Side-chain requirements of a minibinder for an ArsR-type protein

A surface built from leucine, methionine and alanine gives a binder few polar groups to recognize, so the problem is largely one of matching nonpolar shapes while accommodating the charges among them. The helical site on this target, an HTH ArsR-type domain-containing protein, was of that kind.

Target sequence: MSSTESPDLTRMRQSADEAGRLLKALGNPDRLLLLCLLSQGESHVGGLEERLGIGQPTLSQQLGVLRREGLVETRKDGKQVYYRISSPQALAVIQTLYRLYCAEDGQ

Starting sequence of the 63-residue binder: SKKERERMQKAFVKAAVMKEFGPQLKAGDGLLASMLAGMSEKERDALADEIAQIYVEVAKKNQ

Computed backbone of the complex, before any changes:
């Protein structure tokens, strides 16, 4: 049976694993841009293609990586599949990086 | 105590983040790699600290 320390240790290990996976996923330039766009709201592949200028086969491949790593999730709305960031931690990290990357004076 | 557990969680997450900075810089071709390369070691440490703090803060909100 788990002790009172076991749930905390599990959360620490899971958080460290998630943070490592997030940073690894951000190493691909397409995935970083995808996550930055999705941090502003959910989107389907066509919308992401239009904004990024990246072909749908490449986008679908990169979105698949993000989904397998647990960083995005999907919902269906009719014939469209919408992607959104699934982790509040990932969302907050991406928003922080976006602010730092785009900040004119580092604010 | 809760403060000790939060410090440990932050340290675990920060260590994982810092560990990934090396491979990112070595790979060298992406926006994250470019951001990290433009940072001093102190700035990278502060970034990893900020990311780790996010994980602690989200865990607190789930209580």

Each mutant carried one or two swaps in the binder and was compared with the working design, the best found up to that point. All structures and effects on binding were computational estimates, and none was tested experimentally.

The first mutant, Glu20Asp with Met35Phe, underperformed the starting design in silico by a wide margin. Glu20, in the binder's first helix, had rested against target Leu23 and Lys24, and Met35, in the second, against target Leu97 and Tyr101. With a shorter acid and a rigid ring in their places, no reliable complex was predicted, and neither swap could be singled out.

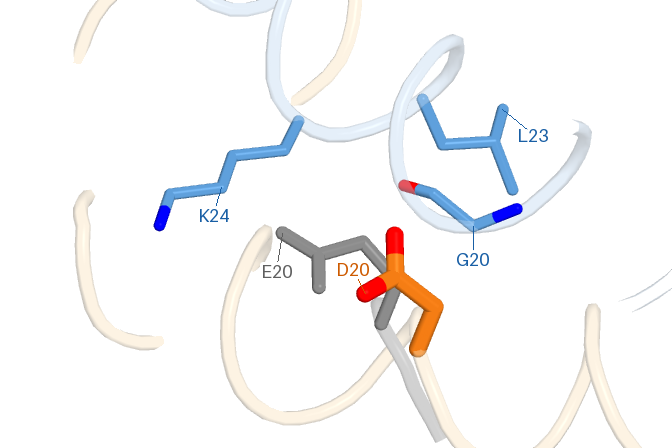
Glu20Asp beside target Gly20, Leu23 and Lys24, with the old side chain in gray, the new one in orange and target residues in blue. Here and below, any dashes link polar atoms that lie close in one sampled model; only those that persist from model to model count as bonds in the text.

Gln9Met with Phe12Ile outperformed the starting design in silico. Position 9 exchanged a hydrogen bond to target Ser15 for packing against target Met12, which Ile12 touched as Phe12 had. Aliphatic groups plausibly suited that flexible, nonpolar side chain, although their separate contributions were unknown. Both swaps entered the working design.

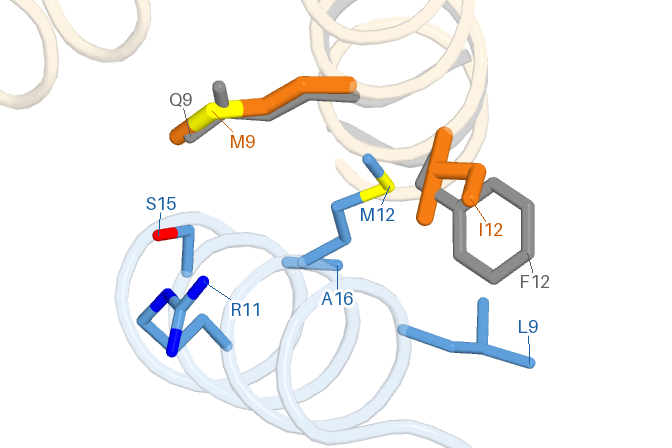
Gln9Met and Phe12Ile near target Arg11, Met12, Ser15 and Ala16.

Glu50Lys, in the third helix, underperformed in silico. Lysine kept the contact with target Thr96, and binder Glu20 gained one with target Gly20. The charge reversal may have been unfavorable near target Arg99, with which Glu50 had formed a salt bridge in the starting model.

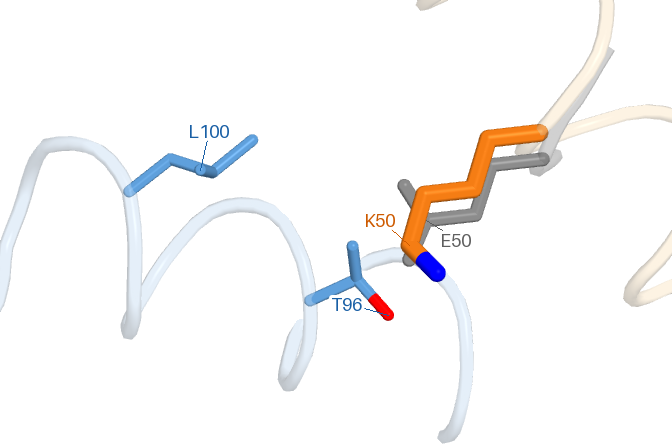
Glu50Lys with target Thr96 and Leu100.

Glu20Asp alone underperformed severely in silico, leaving no dependable binding arrangement. Aspartate retains the charge but is one methylene shorter, so glutamate's reach toward target Leu23 and Lys24 probably mattered. This swap could by itself have explained the first mutant's result.

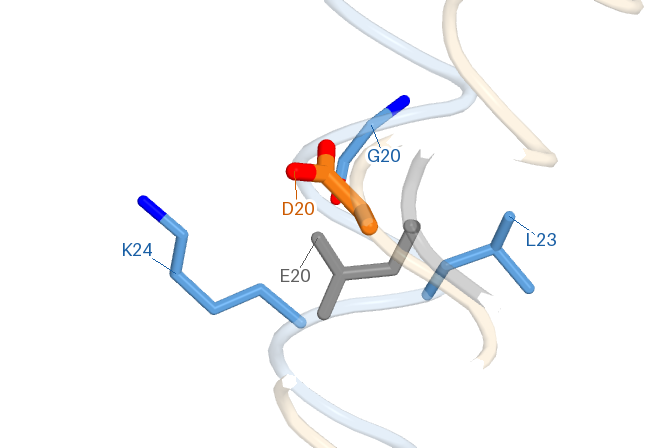
Glu20Asp against target Gly20, Leu23 and Lys24.

Combining Leu31Val with Tyr55Trp gave a mutant that underperformed in silico. Valine, in the second helix, still met target Leu32. In the third, tryptophan kept tyrosine's contacts with target Ala19 and Gln89, left Ser15 and reached Glu18, Ala90 and Val93. The binder also gained contact with target Pro88, but Met35 lost target Leu97 and Glu50 lost target Thr96, suggesting that the helices had shifted.

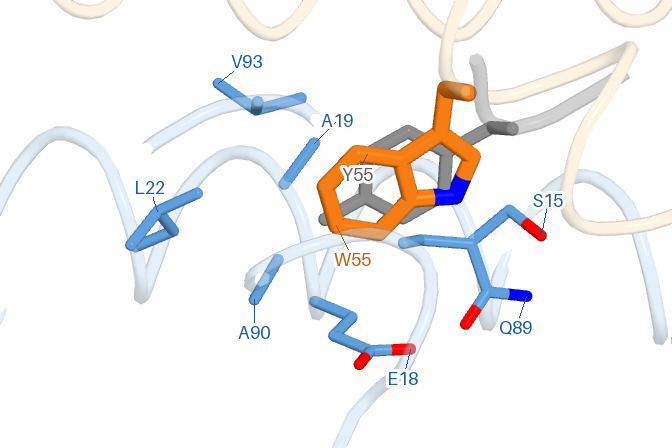
Tyr55Trp among target Ser15, Glu18, Ala19, Gln89, Ala90 and Val93.

Leu31Arg also underperformed in silico. Leucine had touched target Leu32, whereas arginine additionally reached target Pro29, Leu33 and Tyr101, hydrogen bonding to the last. The cost of placing a charge in this largely nonpolar patch may have outweighed the added contacts.

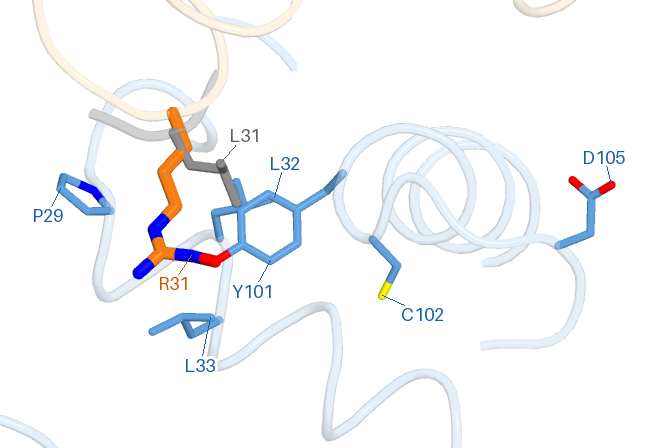
Leu31Arg near target Pro29, Leu32, Leu33 and Tyr101.

Glu20Asp with Leu31Gly underperformed heavily in silico, and the binder could not be placed with confidence. Glycine removed the side chain that had met target Leu32, but since Asp20 alone had produced the same outcome, little could be learned about position 31.

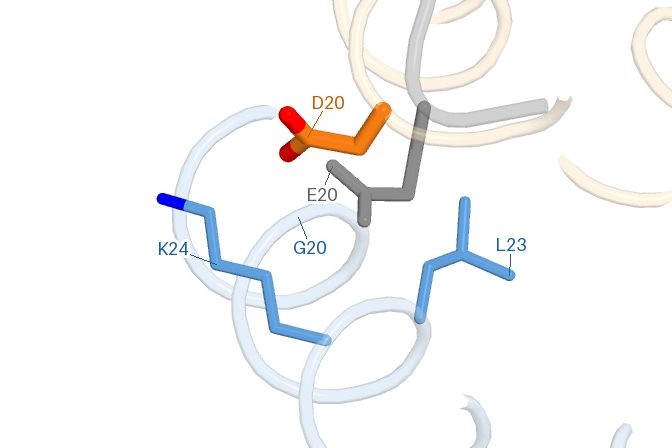
Glu20Asp and the neighboring target Gly20, Leu23 and Lys24.

A large underperformance in silico likewise followed Glu20Asp with Tyr55Phe. Phenylalanine lacked the hydroxyl of a tyrosine that had lain against target Ser15, Ala19 and Gln89. No credible complex emerged, and Asp20 again obscured any effect of its partner.

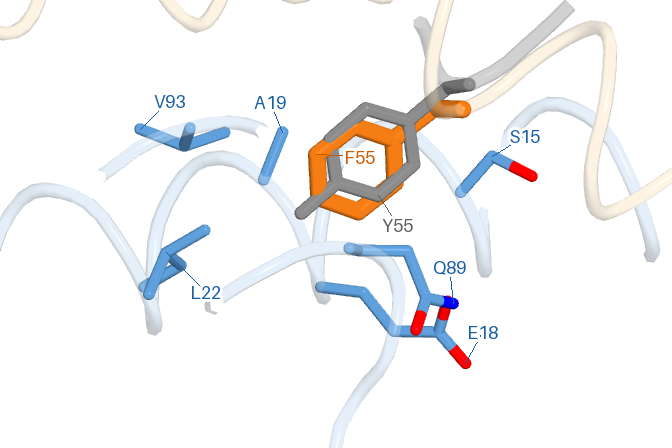
Tyr55Phe near target Ser15, Ala19 and Gln89.

Met39Val underperformed sharply in silico. Neither side chain at this loop position touched the target consistently, and the loss of binder Glu50's contact with target Thr96 hardly explained so large a change. A branched residue may have disturbed the loop between the second and third helices.

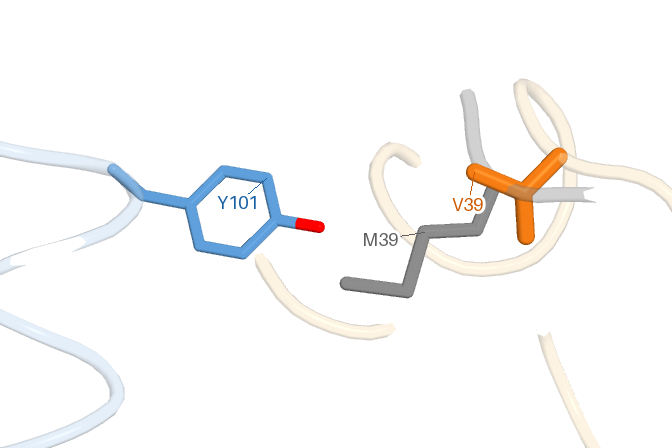
Met39Val with target Tyr101.

Pro23Lys, in the first helix, outperformed the working design in silico and was carried forward. Neither residue made lasting contact with the target. However, binder Phe21 now packed against target Leu23 and binder Leu47 against target Leu100, while binder Gln24 lost its hydrogen bond to the backbone of target Leu23. Proline constrains a helical backbone, and its removal may have let these nonpolar groups settle closer.

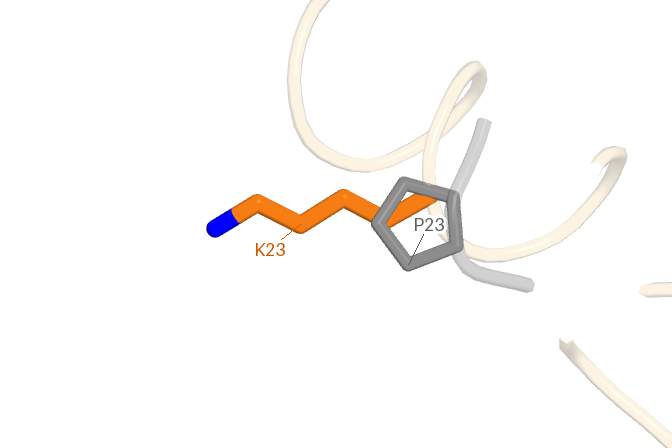
Pro23Lys, with no target residue close enough to be drawn.

Arg5Lys with Leu32Ala substantially underperformed the new working design in silico. Arg5 had touched target Asp8 and Met12, and lysine kept only Asp8, forming a salt bridge with it. In the second helix, Leu32 had packed against target Leu26, which alanine only grazed. Lost nonpolar bulk was a likely cause, though the swaps were not separated.

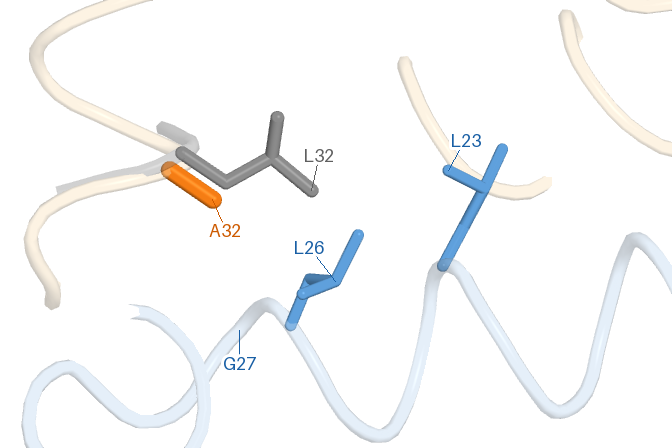
Leu32Ala facing target Leu23, Leu26 and Gly27.

The mutant carrying Leu31Ile and Ile51Met underperformed greatly in silico, with no trustworthy docked structure. Leu31 had been lying against target Leu32 and Tyr101, and Ile51, in the third helix, against target Val93. Both replacements were nonpolar and similar in size to the originals, which pointed to shape as important at one or both positions.

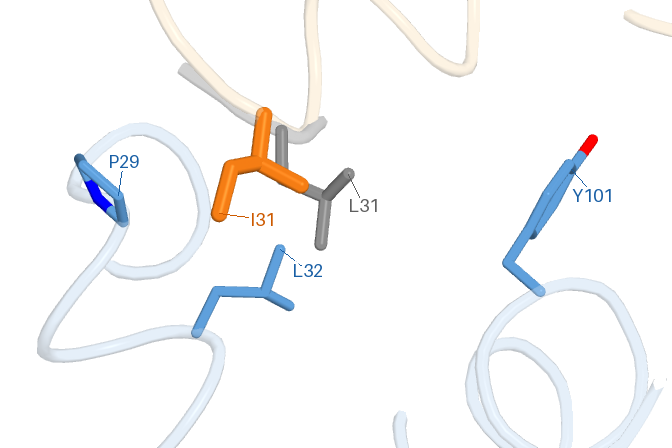
Leu31Ile beside target Pro29, Leu32 and Tyr101.

Leu31Phe with Ile51Asn also underperformed by a wide margin in silico, again without a reliable complex. The ring may have crowded target Leu32 and Tyr101, or the polar amide may have been a poor partner for target Val93.

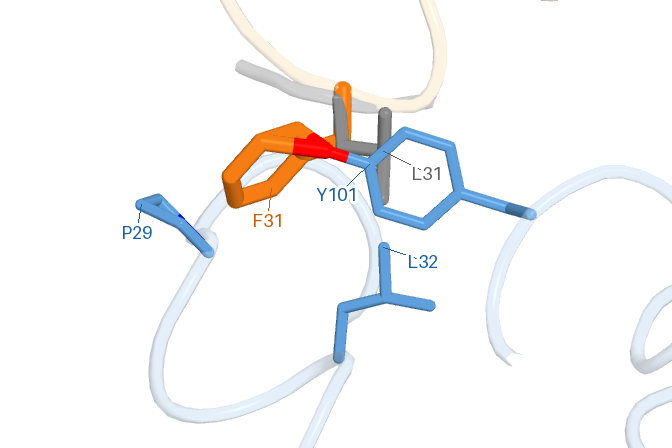
Leu31Phe with target Pro29, Leu32 and Tyr101.

For Glu50Arg with Tyr55Phe, the underperformance in silico was large. Arginine touched target Thr96 but gave up glutamate's salt bridge to target Arg99. Phenylalanine retained target Ala19 and Gln89 and added Ser15 and Glu18. Charge repulsion would agree with the result for Glu50Lys, although the missing hydroxyl could also have contributed.

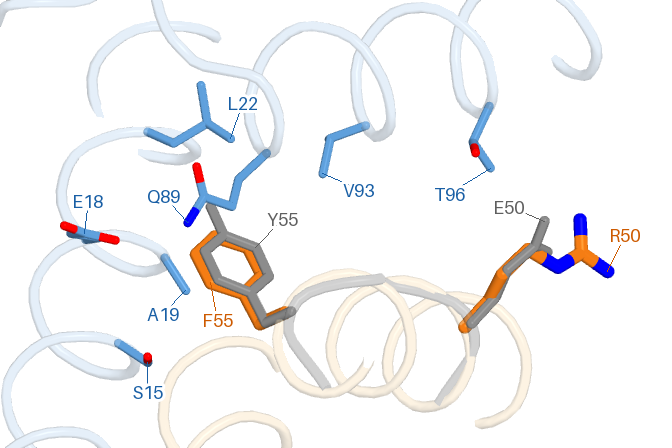
Glu50Arg and Tyr55Phe with target Ser15, Glu18, Ala19, Gln89 and Thr96.

Arg5Pro with Glu43Gln outperformed the working design in silico, and both were retained. Proline, near the start of the first helix, only brushed target Asp8 and Met12, where arginine had packed. Position 43, in the third helix, had no persistent target contact before or after. Binder Tyr55 regained target Ser15, but the contacts did not clearly explain the improvement. Arg5 appeared dispensable, which cast further suspicion on Leu32Ala in the earlier pair.

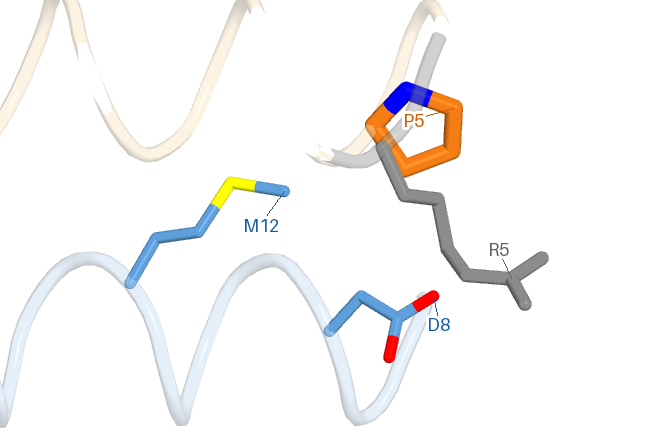
Arg5Pro near target Asp8 and Met12.

Met9Thr with Val58Ala performed on a par with the working design in silico and was not adopted. Threonine scarcely reached target Met12, against which methionine had packed, while alanine in the third helix kept valine's contact with target Gln89. Smaller residues thus seemed tolerable at these positions, at least together.

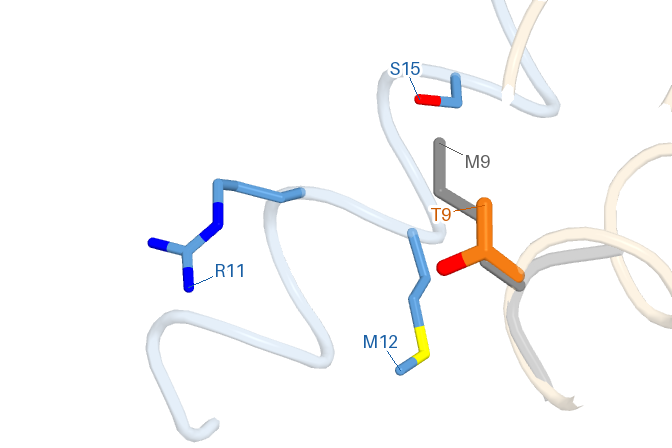
Met9Thr near target Arg11, Met12 and Ser15.

The best design overall carried Arg5Pro, Gln9Met, Phe12Ile, Pro23Lys and Glu43Gln. It far outperformed the starting design in silico, and its interface was predicted with confidence.

Final sequence: SKKEPERMMKAIVKAAVMKEFGKQLKAGDGLLASMLAGMSEKQRDALADEIAQIYVEVAKKNQ

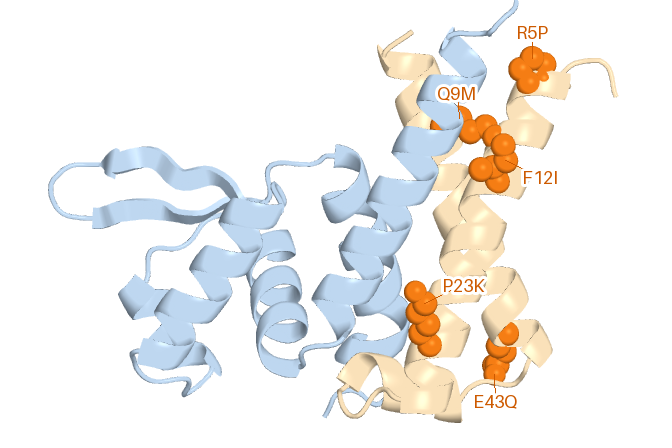
The whole final complex, with the target in pale blue, the binder in pale orange and side chains that differ from the start as orange spheres.

The predictions favored a broad nonpolar binder face. Met8, Met9 and Ile12 gathered around target Met12, and Val17 and Phe21 covered target Leu23. Leu31, Leu32 and Met35 met target Leu26, Leu32, Leu97 and Tyr101, while Leu47, Ile51, Ile54 and Tyr55 followed the target helix from Gln89 to Leu100. Two glutamates were preferred, Glu20 apparently for its length and Glu50 for its charge opposite target Arg99. Away from the contacts, the models favored methionine over valine at 39 and lysine over proline at 23.

The clearest things to avoid were aspartate at 20 and positive charge at 31 or 50. Keeping Leu32, Ile51 and Tyr55 was also favored, though only on the evidence of paired swaps. Extra contacts alone did not ensure better predicted binding.